Client: The site on FAD assembly factor SdhE mixes exposed aromatic rings with lysine and arginine on and around a helix, with acidic residues nearby. How can a nanobody cover the greasy parts while accommodating the charges?

Target: MNATNALEIRRKRLMFRSAYRGMKELDLVIGAFSQAYVQGFDADALREYEAILDVPDSDLMDWLCGRSPVPAAMDTPTMRLLMNFDYVKTLR

Starting nanobody: DVQLVESGGGLVQPGGSLRLSCAASGRISRIFAVGWFRQAPGKEREFVVAINRGGLTLDAVSLEGRFTISRDNAKNTVYLQINSLRPEDTAVYYCASVLKVTRDFWSNPGAWDYWGQGTLVTVSS

This is the structural model for those sequences.
Amino acid sequence: MNATNALEIRRKRLMFRSAYRGMKELDLVIGAFSQAYVQGFDADALREYEAILDVPDSDLMDWLCGRSPVPAAMDTPTMRLLMNFDYVKTLR
Amino acid sequence: DVQLVESGGGLVQPGGSLRLSCAASGRISRIFAVGWFRQAPGKEREFVVAINRGGLTLDAVSLEGRFTISRDNAKNTVYLQINSLRPEDTAVYYCASVLKVTRDFWSNPGAWDYWGQGTLVTVSS
């Protein structure tokens, strides 16, 4: 399996995880974001995005809405891309 | 609770095809994904394929696309189409559902919340 195929498998797995996670507003945000960006992510962005998907939904929603600051450990280029996604900006 | 009932297993010839069904009932509105695992004699249960609420599918890379999952939302039923059957496909096939996905859920049967009883597929010579 070459590096390109490995990235495509990781993208497919993360797209699968991004859809309809059970919290309605978060599902819309994460679904739209993943469709817009994940196919273009390199290995570093995929790693950063996987960490975002591991965050409990309520914590993630608090960050997206501006109720709590993004922790320094999660302040990655991919997290900043998500925070600046047009739909996410409307939540604040 | 969720109940899953598999059907469609049986004896088939090599090169044949088979369609398995998984009917879901109970509190199914919160199910994130439904999938299929299989367990051959003496082997660990292994992931085959899954479909999520959005209709995206994820399959085991080693199975090379011979296994196709589909869903009929009106019947709350998920199907597994198995093509080009080989003797190594002989196994008990289990339908499973999961409420919340975690990292590597496709390789970890313990991450799946509800299971059917299984349906036997035998591929003979």
């Amino acid at each position: 399996m070459n590096a390109t195929n490995a990235l495509e498998i990781r993208r497919k797995r993360l797209m699968f995880r991004s859809a309809y996670r059970g919290m309605k507003e978060l599902d819309l945000v994460i679904g739209a974001f993943s469709q817009a960006y994940v196919q273009g992510f390199d290995a570093d962005a995929l790693r950063e995005y996987e960490a975002i998907l591991d965050v409990p939904d309520s914590d993630l929603m608090d960050w997206l809405c501006g109720r709590s600051p993004v922790p320094a450990a999660m302040d990655t280029p991919t997290m900043r891309l998500l925070m600046n996604f047009d739909y996410v900006k409307t939540l604040r | 609770d969720v109940q899953l009932v598999e059907s469609g297993g049986g004896l088939v010839q090599p090169g044949g095809s088979l369609r398995l069904s998984c009917a879901a009932s109970g509190r199914i509105s919160r199910i994130f994904a439904v999938g299929w695992f299989r367990q051959a004699p003496g082997k660990e249960r292994e992931f085959v394929v899954a479909i999520n609420r959005g209709g995206l599918t994820l399959d085991a890379v080693s199975l090379e696309g011979r296994f196709t999952i589909s869903r009929d939302n009106a019947k709350n039923t998920v199907y597994l189409q198995i093509n080009s059957l080989r003797p190594e496909d002989t196994a008990v096939y289990y339908c499973a559902s999961v409420l919340k996905v975690t990292r590597d859920f496709w390789s970890n049967p313990g991450a799946w919340d509800y299971w059917g009883q299984g349906t036997l597929v035998t591929v003979s010579s």

Consultant: The starting design surrounds the target's Phe16 with residues from all three CDR loops, and also reaches its Lys12, Arg13 and Tyr20. Numbering is sequential along each chain, without an antibody scheme. All structures and binding outcomes here are computed predictions, not measurements. Each mutant is compared with the template, the best design so far.

Client: What do Asp59Tyr and Val101Tyr do? The nanobody's Asp59 forms a salt bridge with the target's Lys12, and Val101 only grazes its Arg17.

Consultant: This mutant is predicted to bind worse, and it has no reliable pose. Tyrosine cannot replace the charge pairing with Lys12, which may matter, but so may the added bulk at 101.

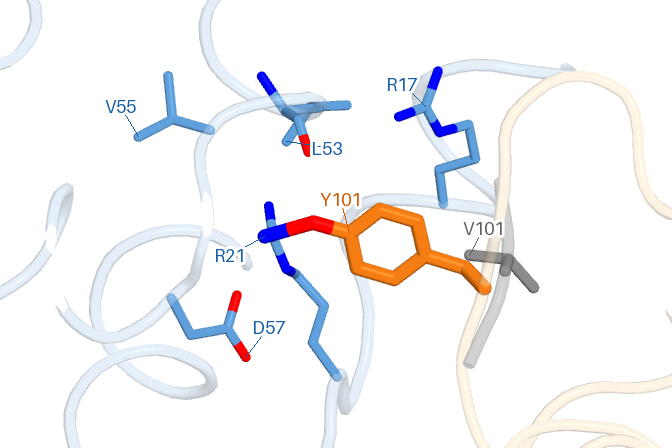
Val101Tyr near the target's Arg17, Arg21 and Asp57, with the old side chain gray, the new one orange and target residues blue. Throughout, dashed lines are the polar contacts of just the one model drawn; the discussion ignores those that don't recur across predictions.

Client: And Leu58Tyr with Val101Lys? Leu58, in CDR2, lies against the target's Lys12, Arg13 and Phe16, while Val101 skims Arg17.

Consultant: The predicted effect is strongly negative, with no trustworthy placement. A lysine near Arg17 could be repelled, and the tyrosine's hydroxyl might lack a partner.

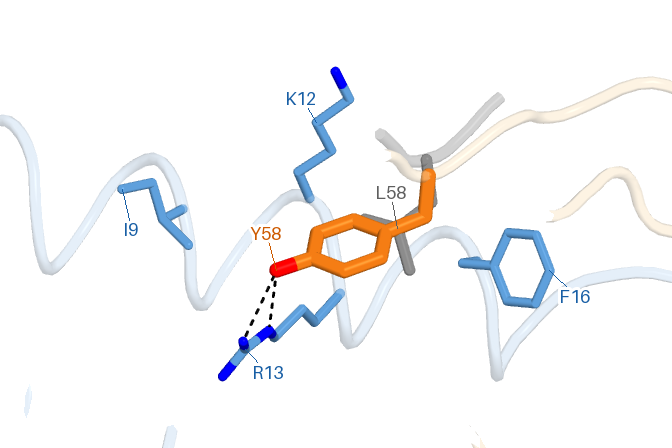
Leu58Tyr beside the target's Ile9, Lys12, Arg13 and Phe16.

Client: What about Ala50Leu and Asn52Trp? Both original residues touch the target's Phe16, and Asn52 also hydrogen bonds to its backbone.

Consultant: The pair is predicted to bind far worse, and the complex is uncertain. Two larger side chains probably crowd the space for Phe16, and tryptophan is unlikely to reproduce that hydrogen bond.

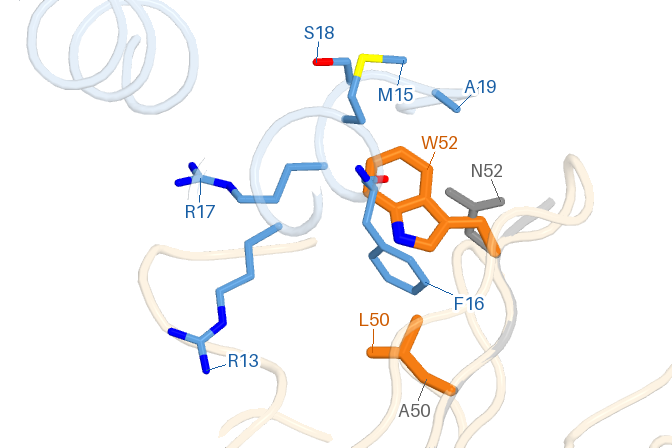
Asn52Trp and Ala50Leu, laid onto the template's pose, near the target's Met15, Phe16 and Arg17.

Client: Take Thr57His with Arg103Gln. Thr57 brushes the target's Lys12 and Phe16. Arg103, in CDR3, forms salt bridges with its Glu50 and Asp54 but sits near the positive Arg17.

Consultant: These changes are predicted to be deleterious, and no dependable pose emerges. Glutamine would ease repulsion from Arg17 but forfeit both salt bridges, plausibly a poor trade. The histidine's share is unknown.

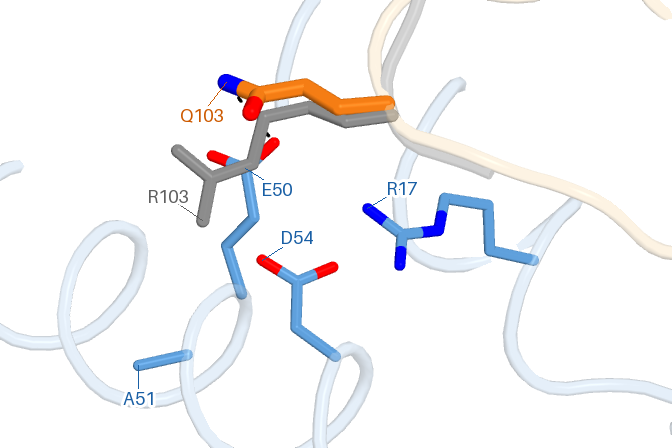
Arg103Gln among the target's Arg17, Glu50 and Asp54.

Client: How do Leu58Phe and Trp106His fare? Leu58 covers the target's Lys12, Arg13 and Phe16, and Trp106 rests on Arg13.

Consultant: This mutant is predicted to bind better and becomes the template. Phe58 keeps leucine's contacts and reaches Ile9 too, while His106 stays on Arg13. The nanobody's Lys100 gains a salt bridge with the target's Asp57, Val101 meets Phe16, and Phe105 meets Arg13. A flat ring probably suits the hydrocarbon stems of Lys12 and Arg13, although either change could drive the gain.

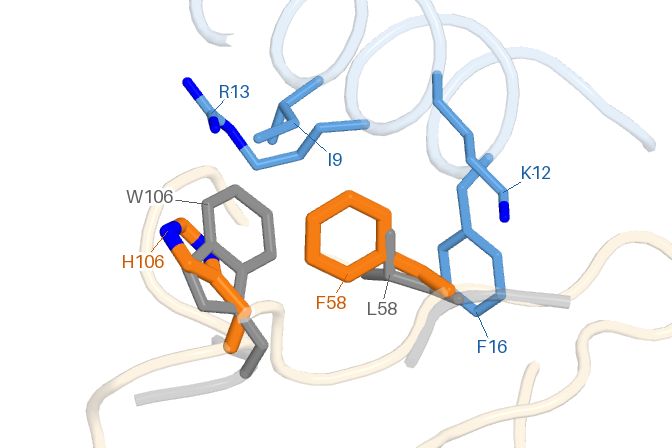
Leu58Phe and Trp106His against the target's Ile9, Lys12, Arg13 and Phe16.

Client: What of Ile51Val and Val98Leu? Ile51 hardly touches the target's Phe16, and Val98 has no consistent contact with the target.

Consultant: The predicted effect is positive, so both changes join the template. Val51 still only grazes Phe16, and Leu98 makes no lasting contact. The nanobody's Phe32 picks up packing against Phe16, while Val101 loses it. The contacts do not really explain the gain, though the loops may settle differently.

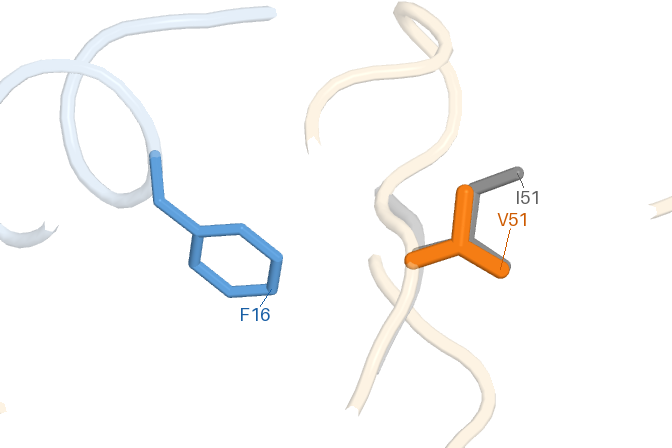
Ile51Val near the target's Phe16.

Client: Consider Gly54Ala with Phe58Leu. Gly54 just skims the target's Tyr20, and Phe58 spans its Ile9, Lys12, Arg13 and Phe16.

Consultant: That combination is predicted to bind worse. Ala54 packs against Tyr20 and Arg103 gains a salt bridge with Glu50, but Leu58 falls short of Ile9 and Phe105 leaves Arg13. This supports a role for the ring at 58, although losing glycine's flexibility could also hurt.

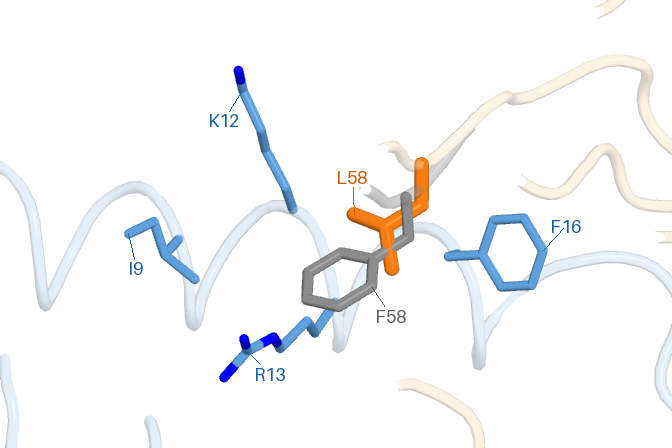
Phe58Leu beside the target's Ile9, Lys12, Arg13 and Phe16.

Client: And Arg53Asn with Phe58Gln? Arg53 lies on the target's Tyr20, and Phe58 covers the patch from Ile9 to Phe16.

Consultant: They are predicted to be strongly deleterious. Asn53 stays on Tyr20 and hydrogen bonds to its backbone. Gln58 bonds to the backbone of Arg13 and touches Arg13 and Phe16, but gives up Ile9 and Lys12. The new hydrogen bonds apparently cannot repay the lost nonpolar coverage.

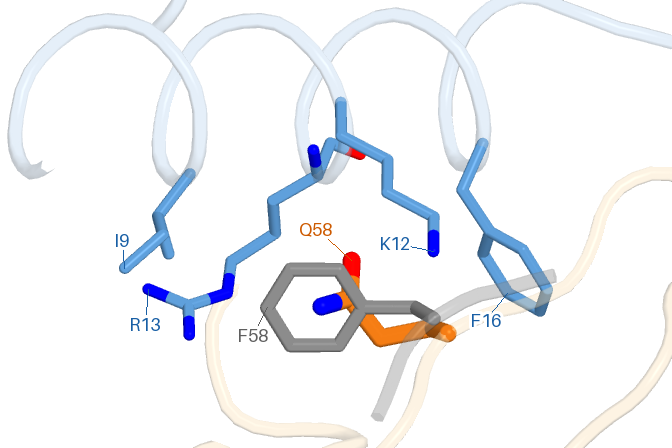
Phe58Gln beside the target's Ile9, Lys12, Arg13 and Phe16.

Client: What happens with Val51Ile and Phe105Thr? Val51 brushes the target's Phe16, while Phe105 presses on Arg13, Phe16 and Arg17.

Consultant: The mutant is predicted to bind much worse and cannot be placed with confidence. Earlier designs hold a pose with Ile51, so suspicion falls on threonine, which seems too small to cover what the ring does.

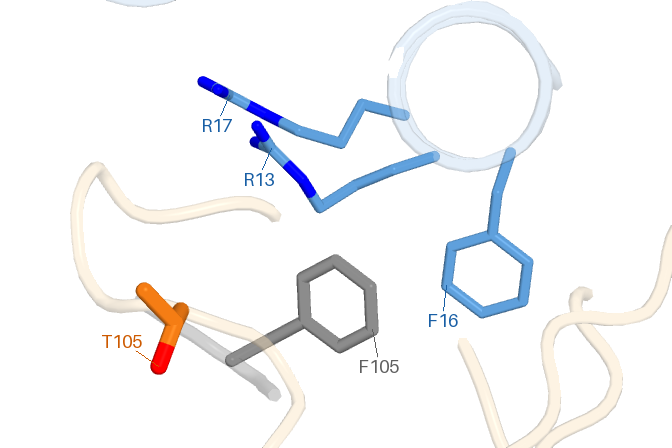
Phe105Thr facing the target's Arg13, Phe16 and Arg17.

Client: How about Asn52Met and Thr102Asp? Asn52 touches the target's Phe16 and bonds to its backbone, and Thr102 grazes Arg17.

Consultant: Here the predicted effect is strongly negative, and the pose is unreliable. Aspartate near Arg17 looks attractive on paper, but methionine cannot donate asparagine's hydrogen bond, which may be the larger consideration.

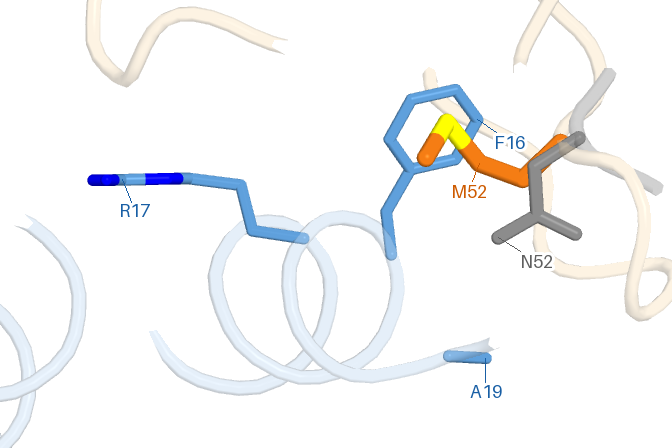
Asn52Met, laid onto the template's pose, near the target's Phe16, Arg17 and Ala19.

Client: Suppose we take Arg53Trp and Leu56Tyr. Arg53 rests on the target's Tyr20, and Leu56 on its Met15 and Phe16.

Consultant: The result is predicted to bind far worse, with no convincing pose. Two bulky, rigid rings may not fit where a flexible arginine and a compact leucine do.

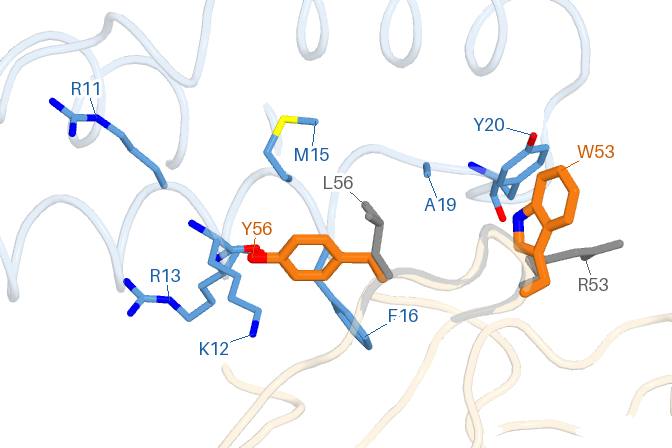
Leu56Tyr and Arg53Trp, laid onto the template's pose, near the target's Met15, Phe16 and Tyr20.

Client: And Phe58Trp with Arg103Gln? Phe58 spans the target's Ile9, Lys12, Arg13 and Phe16. Arg103, near Arg17, touches Glu50 and pairs with Asp54.

Consultant: This pair is predicted to be highly deleterious, and its placement is uncertain. Tryptophan may be oversized for the patch, but glutamine also removes a salt bridge, so neither can be singled out.

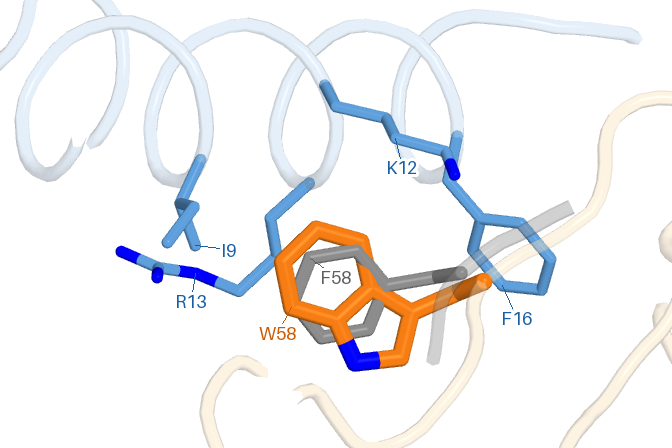
Phe58Trp beside the target's Ile9, Lys12, Arg13 and Phe16.

Client: What do Phe105Trp and His106Phe do? Phe105 contacts the target's Arg13, Phe16 and Arg17, and His106 contacts Arg13.

Consultant: The mutant is predicted to bind much worse. Both new rings keep the same partners, and Arg103 even moves away from the like-charged Arg17. The contacts offer no explanation for the loss.

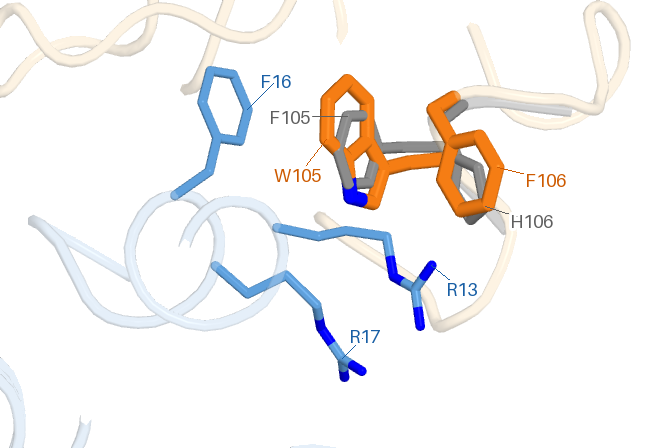
Phe105Trp and His106Phe against the target's Arg13, Phe16 and Arg17.

Client: What about Asn52Ser with Arg103His? Asn52 bonds to the backbone of the target's Phe16, and Arg103 reaches its Glu50 and Asp54.

Consultant: The predicted effect is sharply negative. Ser52 still touches Phe16 but loses the hydrogen bond, and His103 merely brushes Arg17 and Asp54. Both side chains are probably too short, and histidine is mostly uncharged, so two polar anchors go at once.

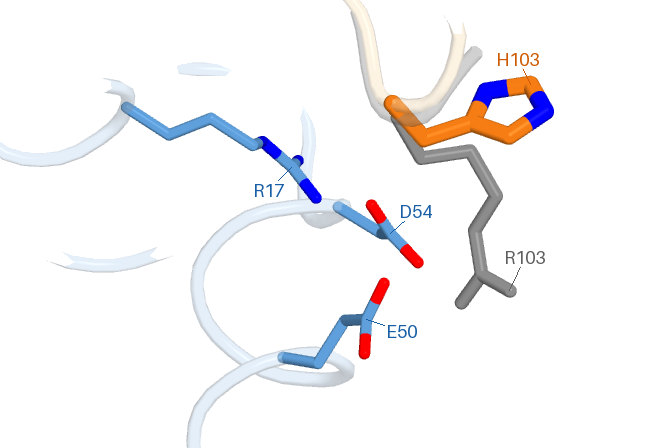
Arg103His among the target's Arg17, Glu50 and Asp54.

Client: And Asn52Phe with Thr57Glu? Asn52 holds the target's Phe16 through packing and its backbone bond, while Thr57 skims Lys12 and Phe16.

Consultant: These are predicted to be strongly deleterious, leaving no credible pose. Glutamate might have paired with Lys12, but large and small replacements at 52 all accompany losses, suggesting that asparagine's particular bonding geometry matters.

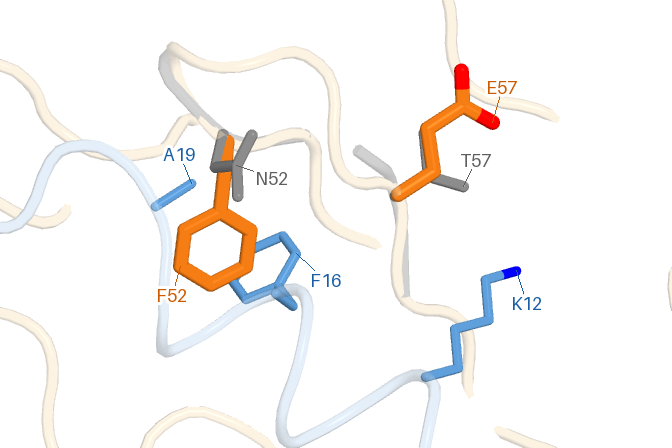
Asn52Phe and Thr57Glu, laid onto the template's pose, near the target's Lys12, Phe16 and Ala19.

Client: How do Phe32Tyr and Phe58Pro fare? Phe32, in CDR1, lies against the target's Phe16, Tyr20 and Arg21, and Phe58 against Ile9, Lys12, Arg13 and Phe16.

Consultant: This mutant is predicted to bind far worse. Tyr32 hydrogen bonds to the backbones of Phe16 and Ala19 and packs on both and on Tyr20, but leaves Arg21. Val101 gains contact with Phe16, and Arg103 a salt bridge with Glu50. Pro58, however, retains only Phe16. The uncovered patch, and perhaps a distorted CDR2, probably outweigh the additions.

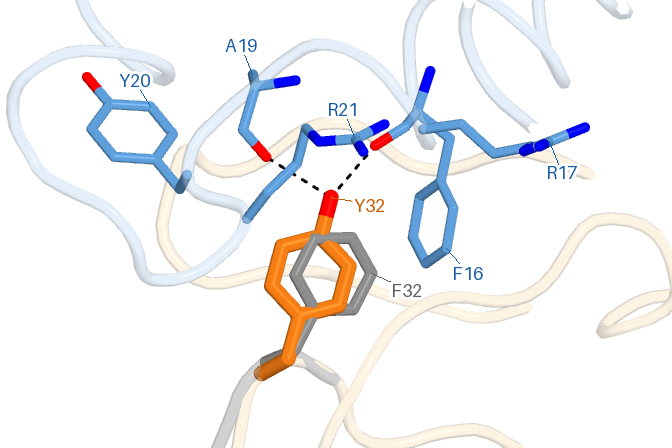
Phe32Tyr near the target's Phe16, Ala19, Tyr20 and Arg21.

Client: Which design is best overall?

Consultant: The template carrying Ile51Val, Leu58Phe, Val98Leu and Trp106His. It is predicted to bind far better than the start, with moderate confidence in the modelled interface.

Final nanobody: DVQLVESGGGLVQPGGSLRLSCAASGRISRIFAVGWFRQAPGKEREFVVAVNRGGLTFDAVSLEGRFTISRDNAKNTVYLQINSLRPEDTAVYYCASLLKVTRDFHSNPGAWDYWGQGTLVTVSS

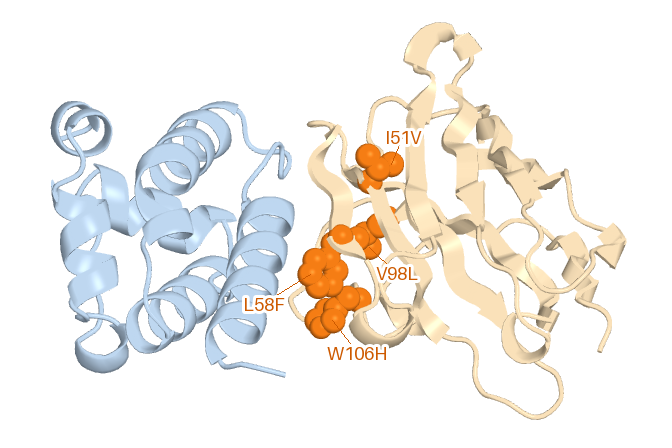
The final complex, with the target pale blue, the nanobody pale orange and side chains that differ from the start as orange spheres.

Client: So what does this target want from a binder?

Consultant: The predictions favor a close fit around the target's Phe16: small alanines at nanobody positions 33 and 50, leucine at 56, phenylalanines at 32, 58 and 105, and Asn52 bonding to the target backbone. Phe58 extends the coverage over Ile9, Lys12 and Arg13, while Phe105 and His106 meet Arg13 from CDR3. At the edges, they favor long, positive side chains, with Arg53 on Tyr20 and Arg103 reaching Glu50 and Asp54.

Because the changes come in pairs, each individual preference is an inference. With that caution, the predictions argue against replacing Asn52, removing the charge at 103, crowding Phe16 with bulkier residues, or trading the phenylalanine at 58 or 105 for something smaller, more polar or larger.